The site on this target, a DUF503 domain-containing protein, mixes two kinds of chemistry. Aromatic side chains on a strand and its adjoining loop lie among acidic residues and a lysine, so a binder must cover nonpolar surface while accommodating charges of both signs. The binder here is a 123-residue nanobody. All complex structures are predictions, and every effect on binding is inferred from computed assessments of their interfaces, not from measurement.

Target sequence: MFELIIKAIEVQLFIFNAYSLKDKRSVVRSLIEKIKNRFNVSICETDNLSLWNKATIAIACVSNAAAHCDQIMDKVINFIDGDDRVEVTNISTIM

Starting nanobody: QVQLQESGGGLVQAGGSLRLTCALSERTDGIIALGWFRQPPGKEREFVASLSWRKGTAHYTDSVKGRFTISRDNAENTLYLQMNSLKTEDTAVYYCAAFVRDLSNPGIFYDYWGQGTQVTVSS

Structure prediction before any mutation:
């Protein structure tokens, strides 16, 4: 019997130098594409904000080992934290 | 609640320098970032510079890069904007701002603003 592990987090971001929705969307889309290219996760922006310096991203991982999902999530969070365009303001577990 | 007060504005000739000062209240809990914004005559308020509280990283709008420097003094609880090589298009009311997370509900944050200081650059 294979164990099915699904982990999902919600990451809230403050975005520096975002004074149009176009600029905000450009930063968020760039970050999402970089994450998709480096990590085996499902990811999307979950919020269509009128707020120009705030974004919310949901990230999900599927594995047969909980430790594997935790390791991937830690790497993704560290990757986001290394992006100087954004500041992580909150992380919540969804699943 | 964070309170902000700007000073150091004035009239200066093009090519000159000014240093803006923003005094912060003693309460700095939850600050995400500090920033400088400006409102040119007849235009909307625009971003000038920001400073990440945790990382210390500075960000600038393109038109001020290499001329303006944002910094802070933690001992005096003060944010600065050093403005060099001033141009007439830098004429504006300058505002300092603080972006603060709600400590009880971290997904929520607030922005606090000073009253502004006028900078006028003459040719």
């Amino acid at each position: 019997m294979f164990e099915l592990i699904i982990k999902a987090i919600e990451v809230q971001l403050f975005i520096f130098n975002a004074y149009s929705l176009k600029d905000k969307r450009s930063v968020v889309r760039s970050l999402i594409e970089k994450i998709k290219n480096r990590f085996n996760v499902s990811i999307c922006e979950t919020d269509n904000l009128s707020l120009w310096n705030k974004a919310t991203i949901a990230i999900a991982c599927v594995s047969n080992a909980a430790a594997h999902c935790d390791q991937i999530m830690d790497k993704v969070i560290n990757f986001i934290d290394g992006d100087d365009r954004v500041e992580v303001t909150n992380i919540s577990t969804i699943m | 609640q964070v309170q902000l007060q700007e000073s150091g504005g004035g009239l200066v000739q093009a090519g000159g320098s000014l240093r803006l000062t923003c005094a912060l209240s003693e309460r700095t809990d939850g600050i995400i970032a500090l920033g400088w914004f400006r409102q040119p005559p007849g235009k909307e308020r625009e971003f000038v510079a920001s400073l990440s509280w945790r990382k210390g990283t500075a960000h600038y709008t393109d038109s001020v890069k290499g001329r303006f420097t944002i910094s802070r003094d933690n001992a005096e609880n003060t944010l600065y904007l050093q403005m060099n090589s001033l141009k007439t298009e830098d004429t504006a009311v300058y505002y300092c701002a603080a972006f603060v997370r709600d400590l009880s509900n971290p997904g929520i944050f607030y922005d606090y603003w000073g009253q502004g200081t006028q900078v006028t650059v003459s040719s």

Residues are numbered sequentially along each chain, without an antibody numbering scheme. At the start, the nanobody's CDR loops gather around target F14 and F16 and reach the acidic D81, D84 and E87, while framework residue F47 lies against target N17 and Y19. Each candidate adds one nanobody mutation to the working design, the best so far, and is compared with it.

F99A, in CDR3, scores below the starting design. The phenylalanine rests against target F14, and with alanine no reliable complex is predicted. Removing the ring probably takes away nonpolar support for F14, and F99 is kept.

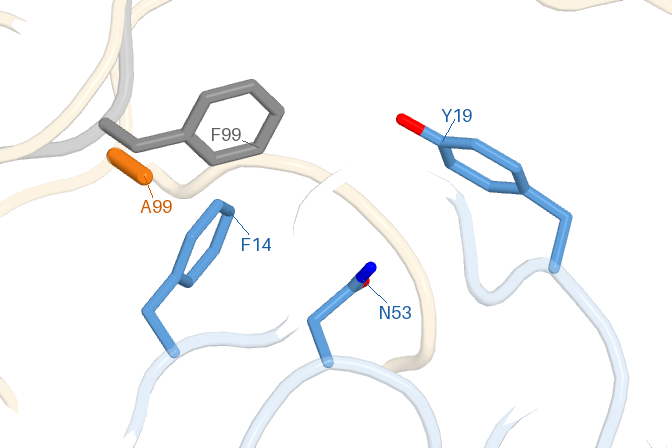
F99A near target F14, Y19 and N53, with the old side chain in gray, the new one in orange and target residues in blue. These views use one predicted model apiece and draw its polar contacts as dashes; only those that persist from model to model count as bonds in the text.

S50I, in CDR2, has a positive predicted effect. Serine only grazes target F16, whereas isoleucine packs against both F14 and F16, and nanobody H59 gains contact with target N17. A larger, nonpolar side chain appears to fill space beside the rings that serine leaves open. S50I enters the working design.

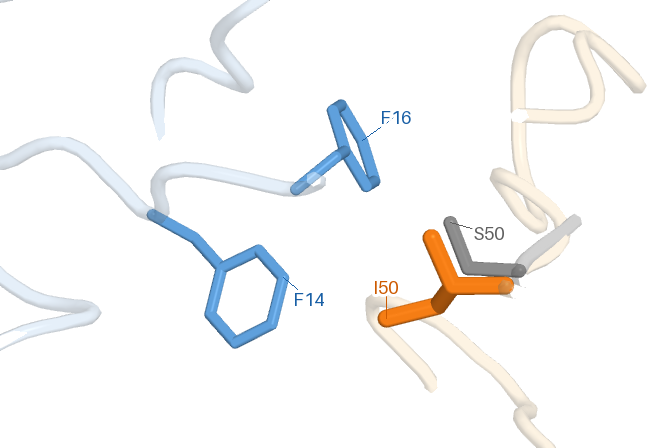
S50I with target F14 and F16.

I50F ranks far lower than the working design. Isoleucine's packing with target F14 and F16 gives way to a complex that cannot be modelled with confidence. Phenylalanine is also hydrophobic, so its bulk and rigid shape are the likely problem.

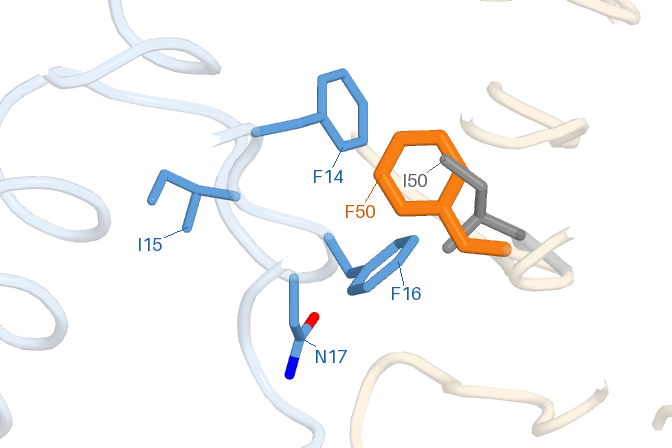
I50F beside target F14, I15, F16 and N17.

For S52E, also in CDR2, the predicted effect is strongly negative. Serine sits against target F16, and the glutamate variant yields no dependable pose. A longer, negatively charged side chain plausibly fits poorly beside an aromatic ring and near the acidic D84 and E87.

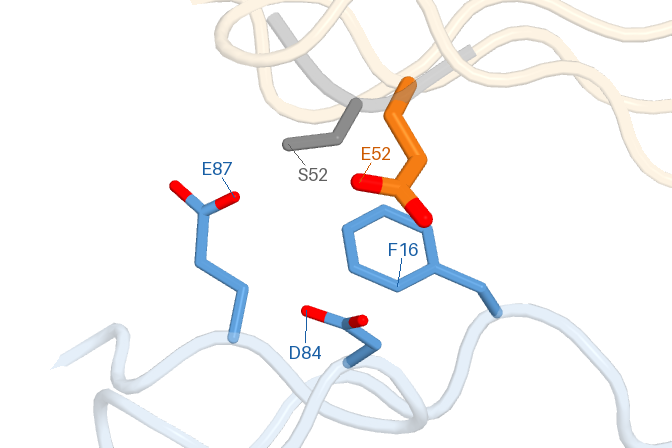
S52E with target F16, D84 and E87.

R54Y scores below the working design. This CDR2 arginine forms salt bridges with target D81 and E87, while tyrosine makes only marginal contact with E87. Nanobody K55 gains hydrogen bonds to the backbone of target D83 and V86, and R101 gains packing with T89, but F109 loses target N53. These shifts apparently do not make up for removing a positive charge from an acidic patch.

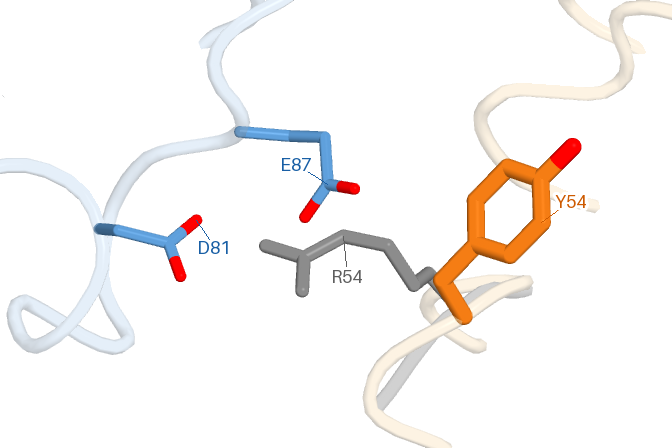
R54Y with target D81 and E87.

G107E, in CDR3, ranks about level with the working design. Glutamate preserves glycine's backbone hydrogen bond to target K54 and adds packing against Q12, and nanobody K55 gains a hydrogen bond to the D83 backbone. The added contacts bring no clear predicted benefit, so glycine stays.

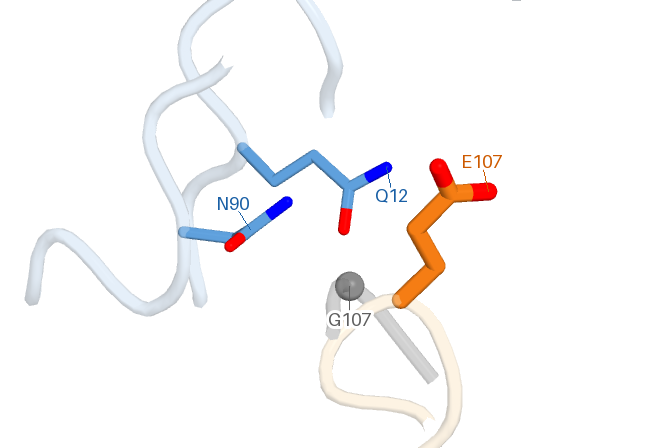
G107E near target Q12 and N90.

I50V has a negative predicted effect. Valine, one carbon shorter than isoleucine, still meets target F16 but no longer reaches F14. Together with the serine and phenylalanine results, this suggests a narrow size range, in which the side chain must span both rings without crowding them.

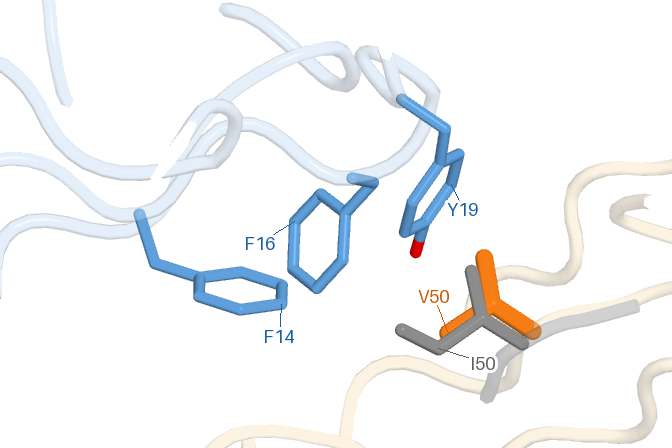
I50V with target F14, F16 and Y19.

I108D, in CDR3, ranks higher than the working design. Isoleucine is barely in reach of target K54, whereas aspartate forms a salt bridge with it. Nanobody R101 also gains a hydrogen bond to the backbone of target V88 and packing with T89. The likely benefit is that an underused hydrophobic side chain becomes a charge partner for the lysine. The mutation is carried forward.

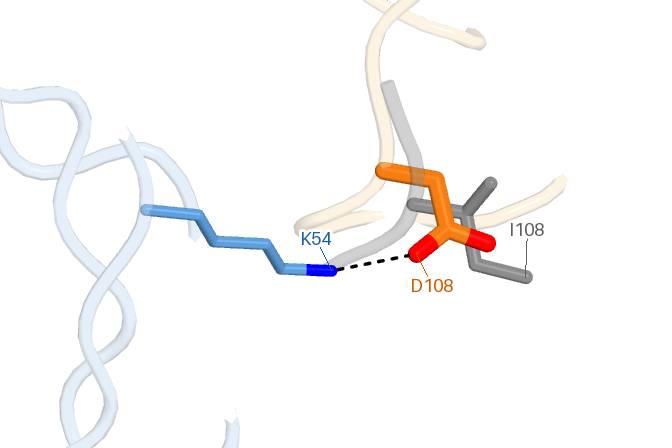
I108D with target K54.

R54V scores below the updated working design. The salt bridges to target D81 and E87 disappear, and the short valine only brushes E87. As with tyrosine, an uncharged residue seems to leave these carboxylates poorly compensated.

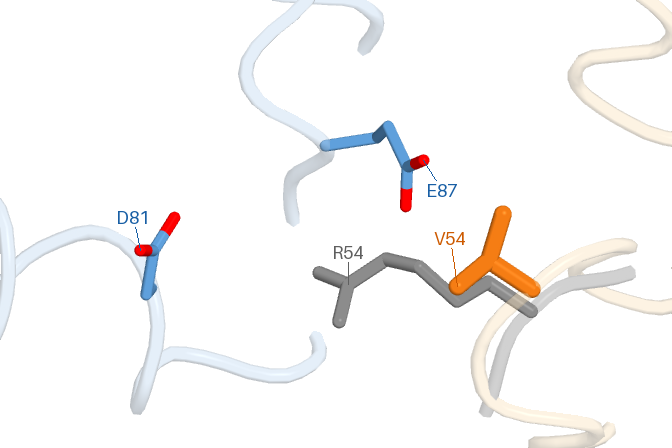
R54V with target D81 and E87.

I32G, in CDR1, ranks far lower. Isoleucine packs against target F14 and E87, but the glycine variant adopts a different pose in which this position has only a glancing contact with T89. The isoleucine side chain therefore appears to help seat the nanobody on the target's strands.

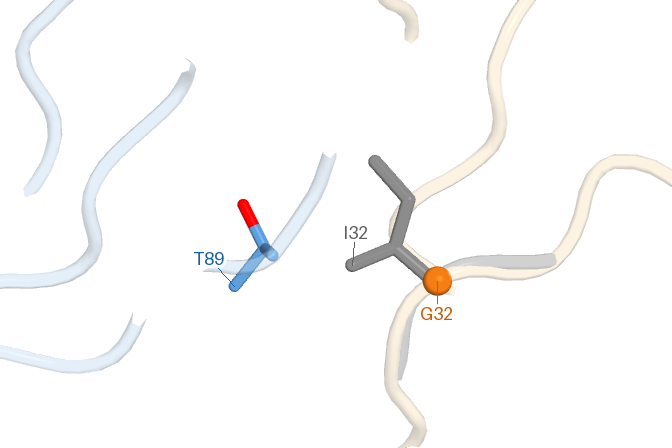
I32G near target T89, with the old binder laid onto the new pose.

R54K has an essentially neutral predicted effect. The lysine loses arginine's salt bridges to target D81 and E87 and scarcely meets E87, while nanobody R101 loses its packing with T89. Tyrosine and valine lose the same bridges and score lower, so positive charge near the acidic patch may matter more than the exact pairing. Arginine is retained.

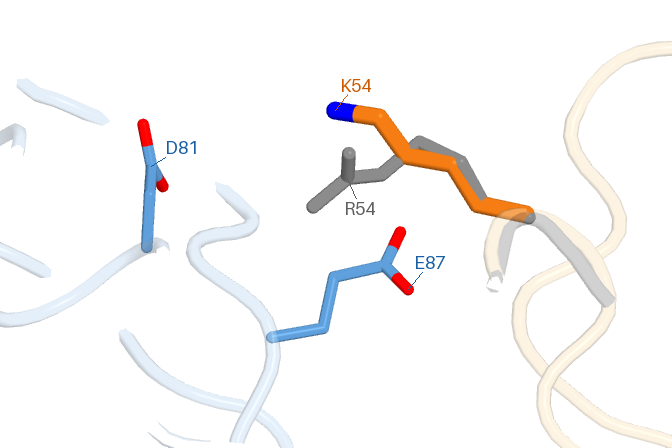
R54K with target D81 and E87.

For G107S, the predicted effect is negative. Serine touches target Q12 but lacks glycine's backbone hydrogen bond to target K54. Elsewhere, nanobody I32 gains contact with T89 and R101 loses a salt bridge to E87. The lost polar contacts may contribute, but size alone is an unlikely cause, since the larger glutamate is tolerated.

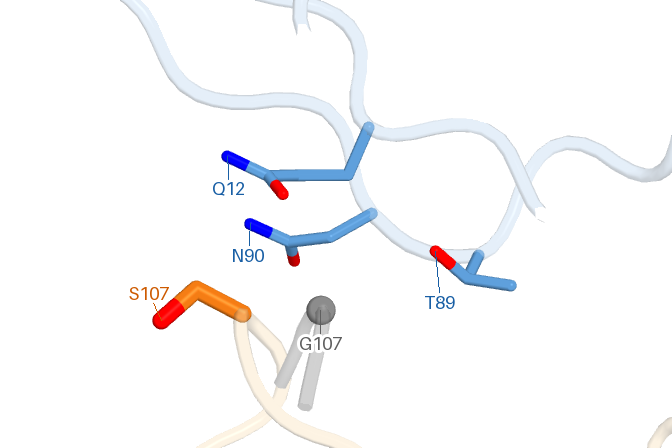
G107S near target Q12, T89 and N90.

F109W, in CDR3, scores above the working design. Tryptophan keeps phenylalanine's packing against target F14, N53 and K54 and extends it to T89, although nanobody R101 loses its own contact with that threonine. The broader ring system probably covers more of the strand surface. The working design now includes F109W.

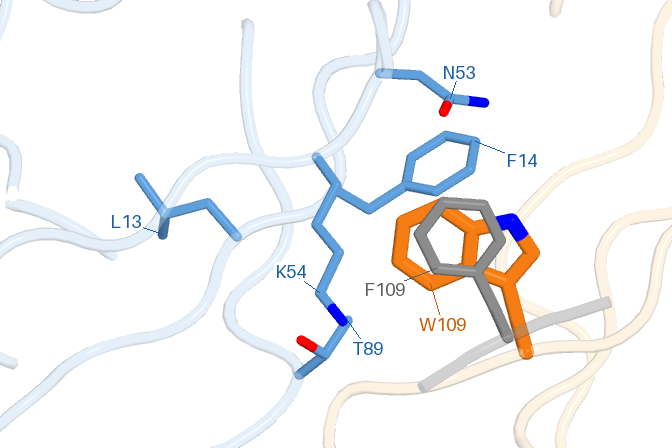
F109W among target L13, F14, N53, K54 and T89.

S52A scores about the same as the working design. Alanine lies against target F16 just as serine does, and nanobody R101 regains contact with T89. Given the glutamate result, this position seems to need a small, uncharged residue, with the hydroxyl dispensable. Serine remains in place.

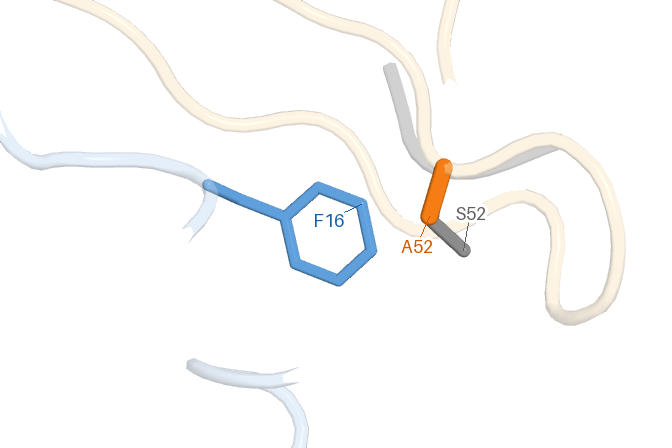
S52A with target F16.

I32W has a strongly negative predicted effect. Where isoleucine fits against target F14 and E87, tryptophan leaves the nanobody without a credible pose. The indole is probably too large for this space, although it suits position 109, on the same target phenylalanine.

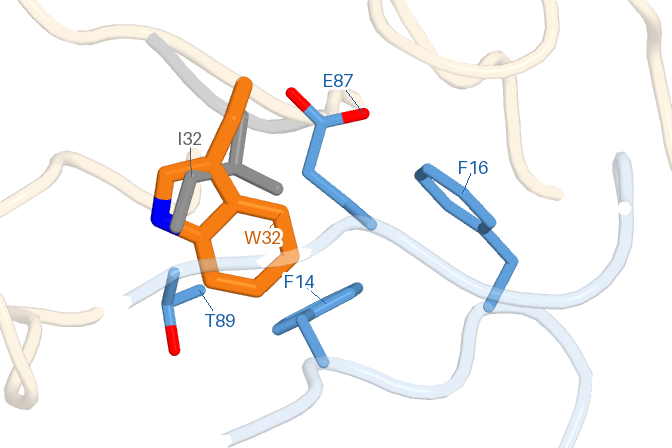
I32W near target F14, F16, E87 and T89, with the variant laid onto the earlier design's pose.

I32F ranks lower than the working design. Phenylalanine maintains the contacts with target F14 and E87, but nanobody A33 loses F14 and R54 loses its salt bridge to E87. Nanobody K55 does gain hydrogen bonds to the backbone of D83 and V86. The ring appears to fit at its neighbors' expense, consistent with a position that prefers a medium-sized aliphatic side chain.

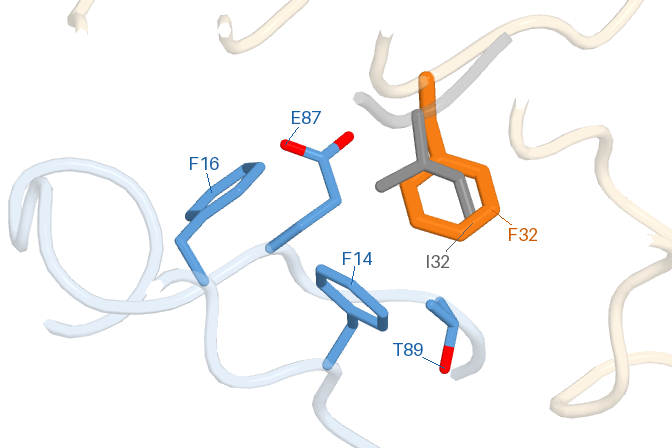
I32F with target F14, F16, E87 and T89.

G107A scores below the working design. The backbone hydrogen bond to target K54 survives, and nanobody I32, K55 and W109 gain contacts with target T89, the D83 backbone and L13, respectively. The contacts do not explain this result, nor why alanine and serine fare worse here than glutamate. Glycine is kept.

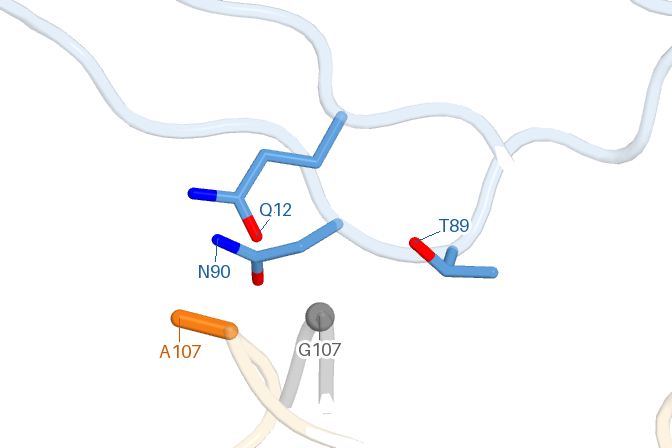
G107A near target Q12, T89 and N90.

The best design overall carries S50I, I108D and F109W. It ranks far higher than the starting nanobody, and its interface is predicted with moderate confidence.

Final nanobody: QVQLQESGGGLVQAGGSLRLTCALSERTDGIIALGWFRQPPGKEREFVAILSWRKGTAHYTDSVKGRFTISRDNAENTLYLQMNSLKTEDTAVYYCAAFVRDLSNPGDWYDYWGQGTQVTVSS

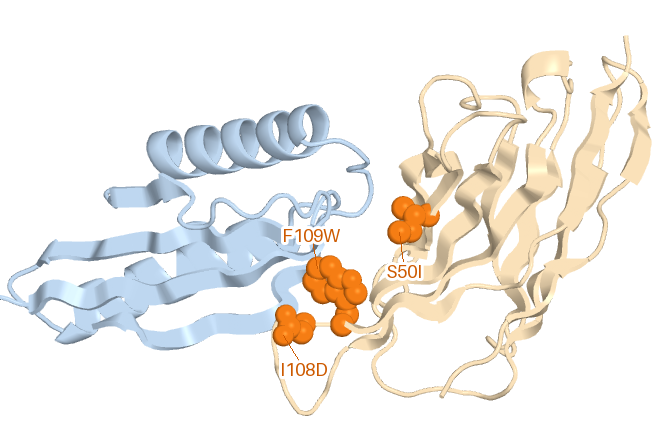
The final complex, with the target in pale blue, the nanobody in pale orange and the side chains that differ from the start as orange spheres.

The predictions favor a closely fitted nonpolar surface around target F14 and F16. Nanobody I32, F99 and W109 contact F14, S52 and H59 contact F16, and A33 and I50 span both. Isoleucine is the best residue tried at positions 32 and 50, position 52 suits serine or alanine, position 99 favors its ring over alanine, and position 109 benefits from the larger tryptophan.

Around this core, the predictions favor complementary charge: arginine or lysine at nanobody position 54 near target D81 and E87, and aspartate at 108 opposite target K54. Nanobody K55 and R101 also pair with target D84 and E87, though neither is tested by mutation. The changes to avoid are aromatic or smaller residues at 32 and 50, glutamate at 52, loss of the ring at 99, uncharged residues at 54, and serine or alanine in place of G107. Added contacts alone do not ensure stronger predicted binding, and the gains here come where a side chain matches the size and charge of the target surface it faces.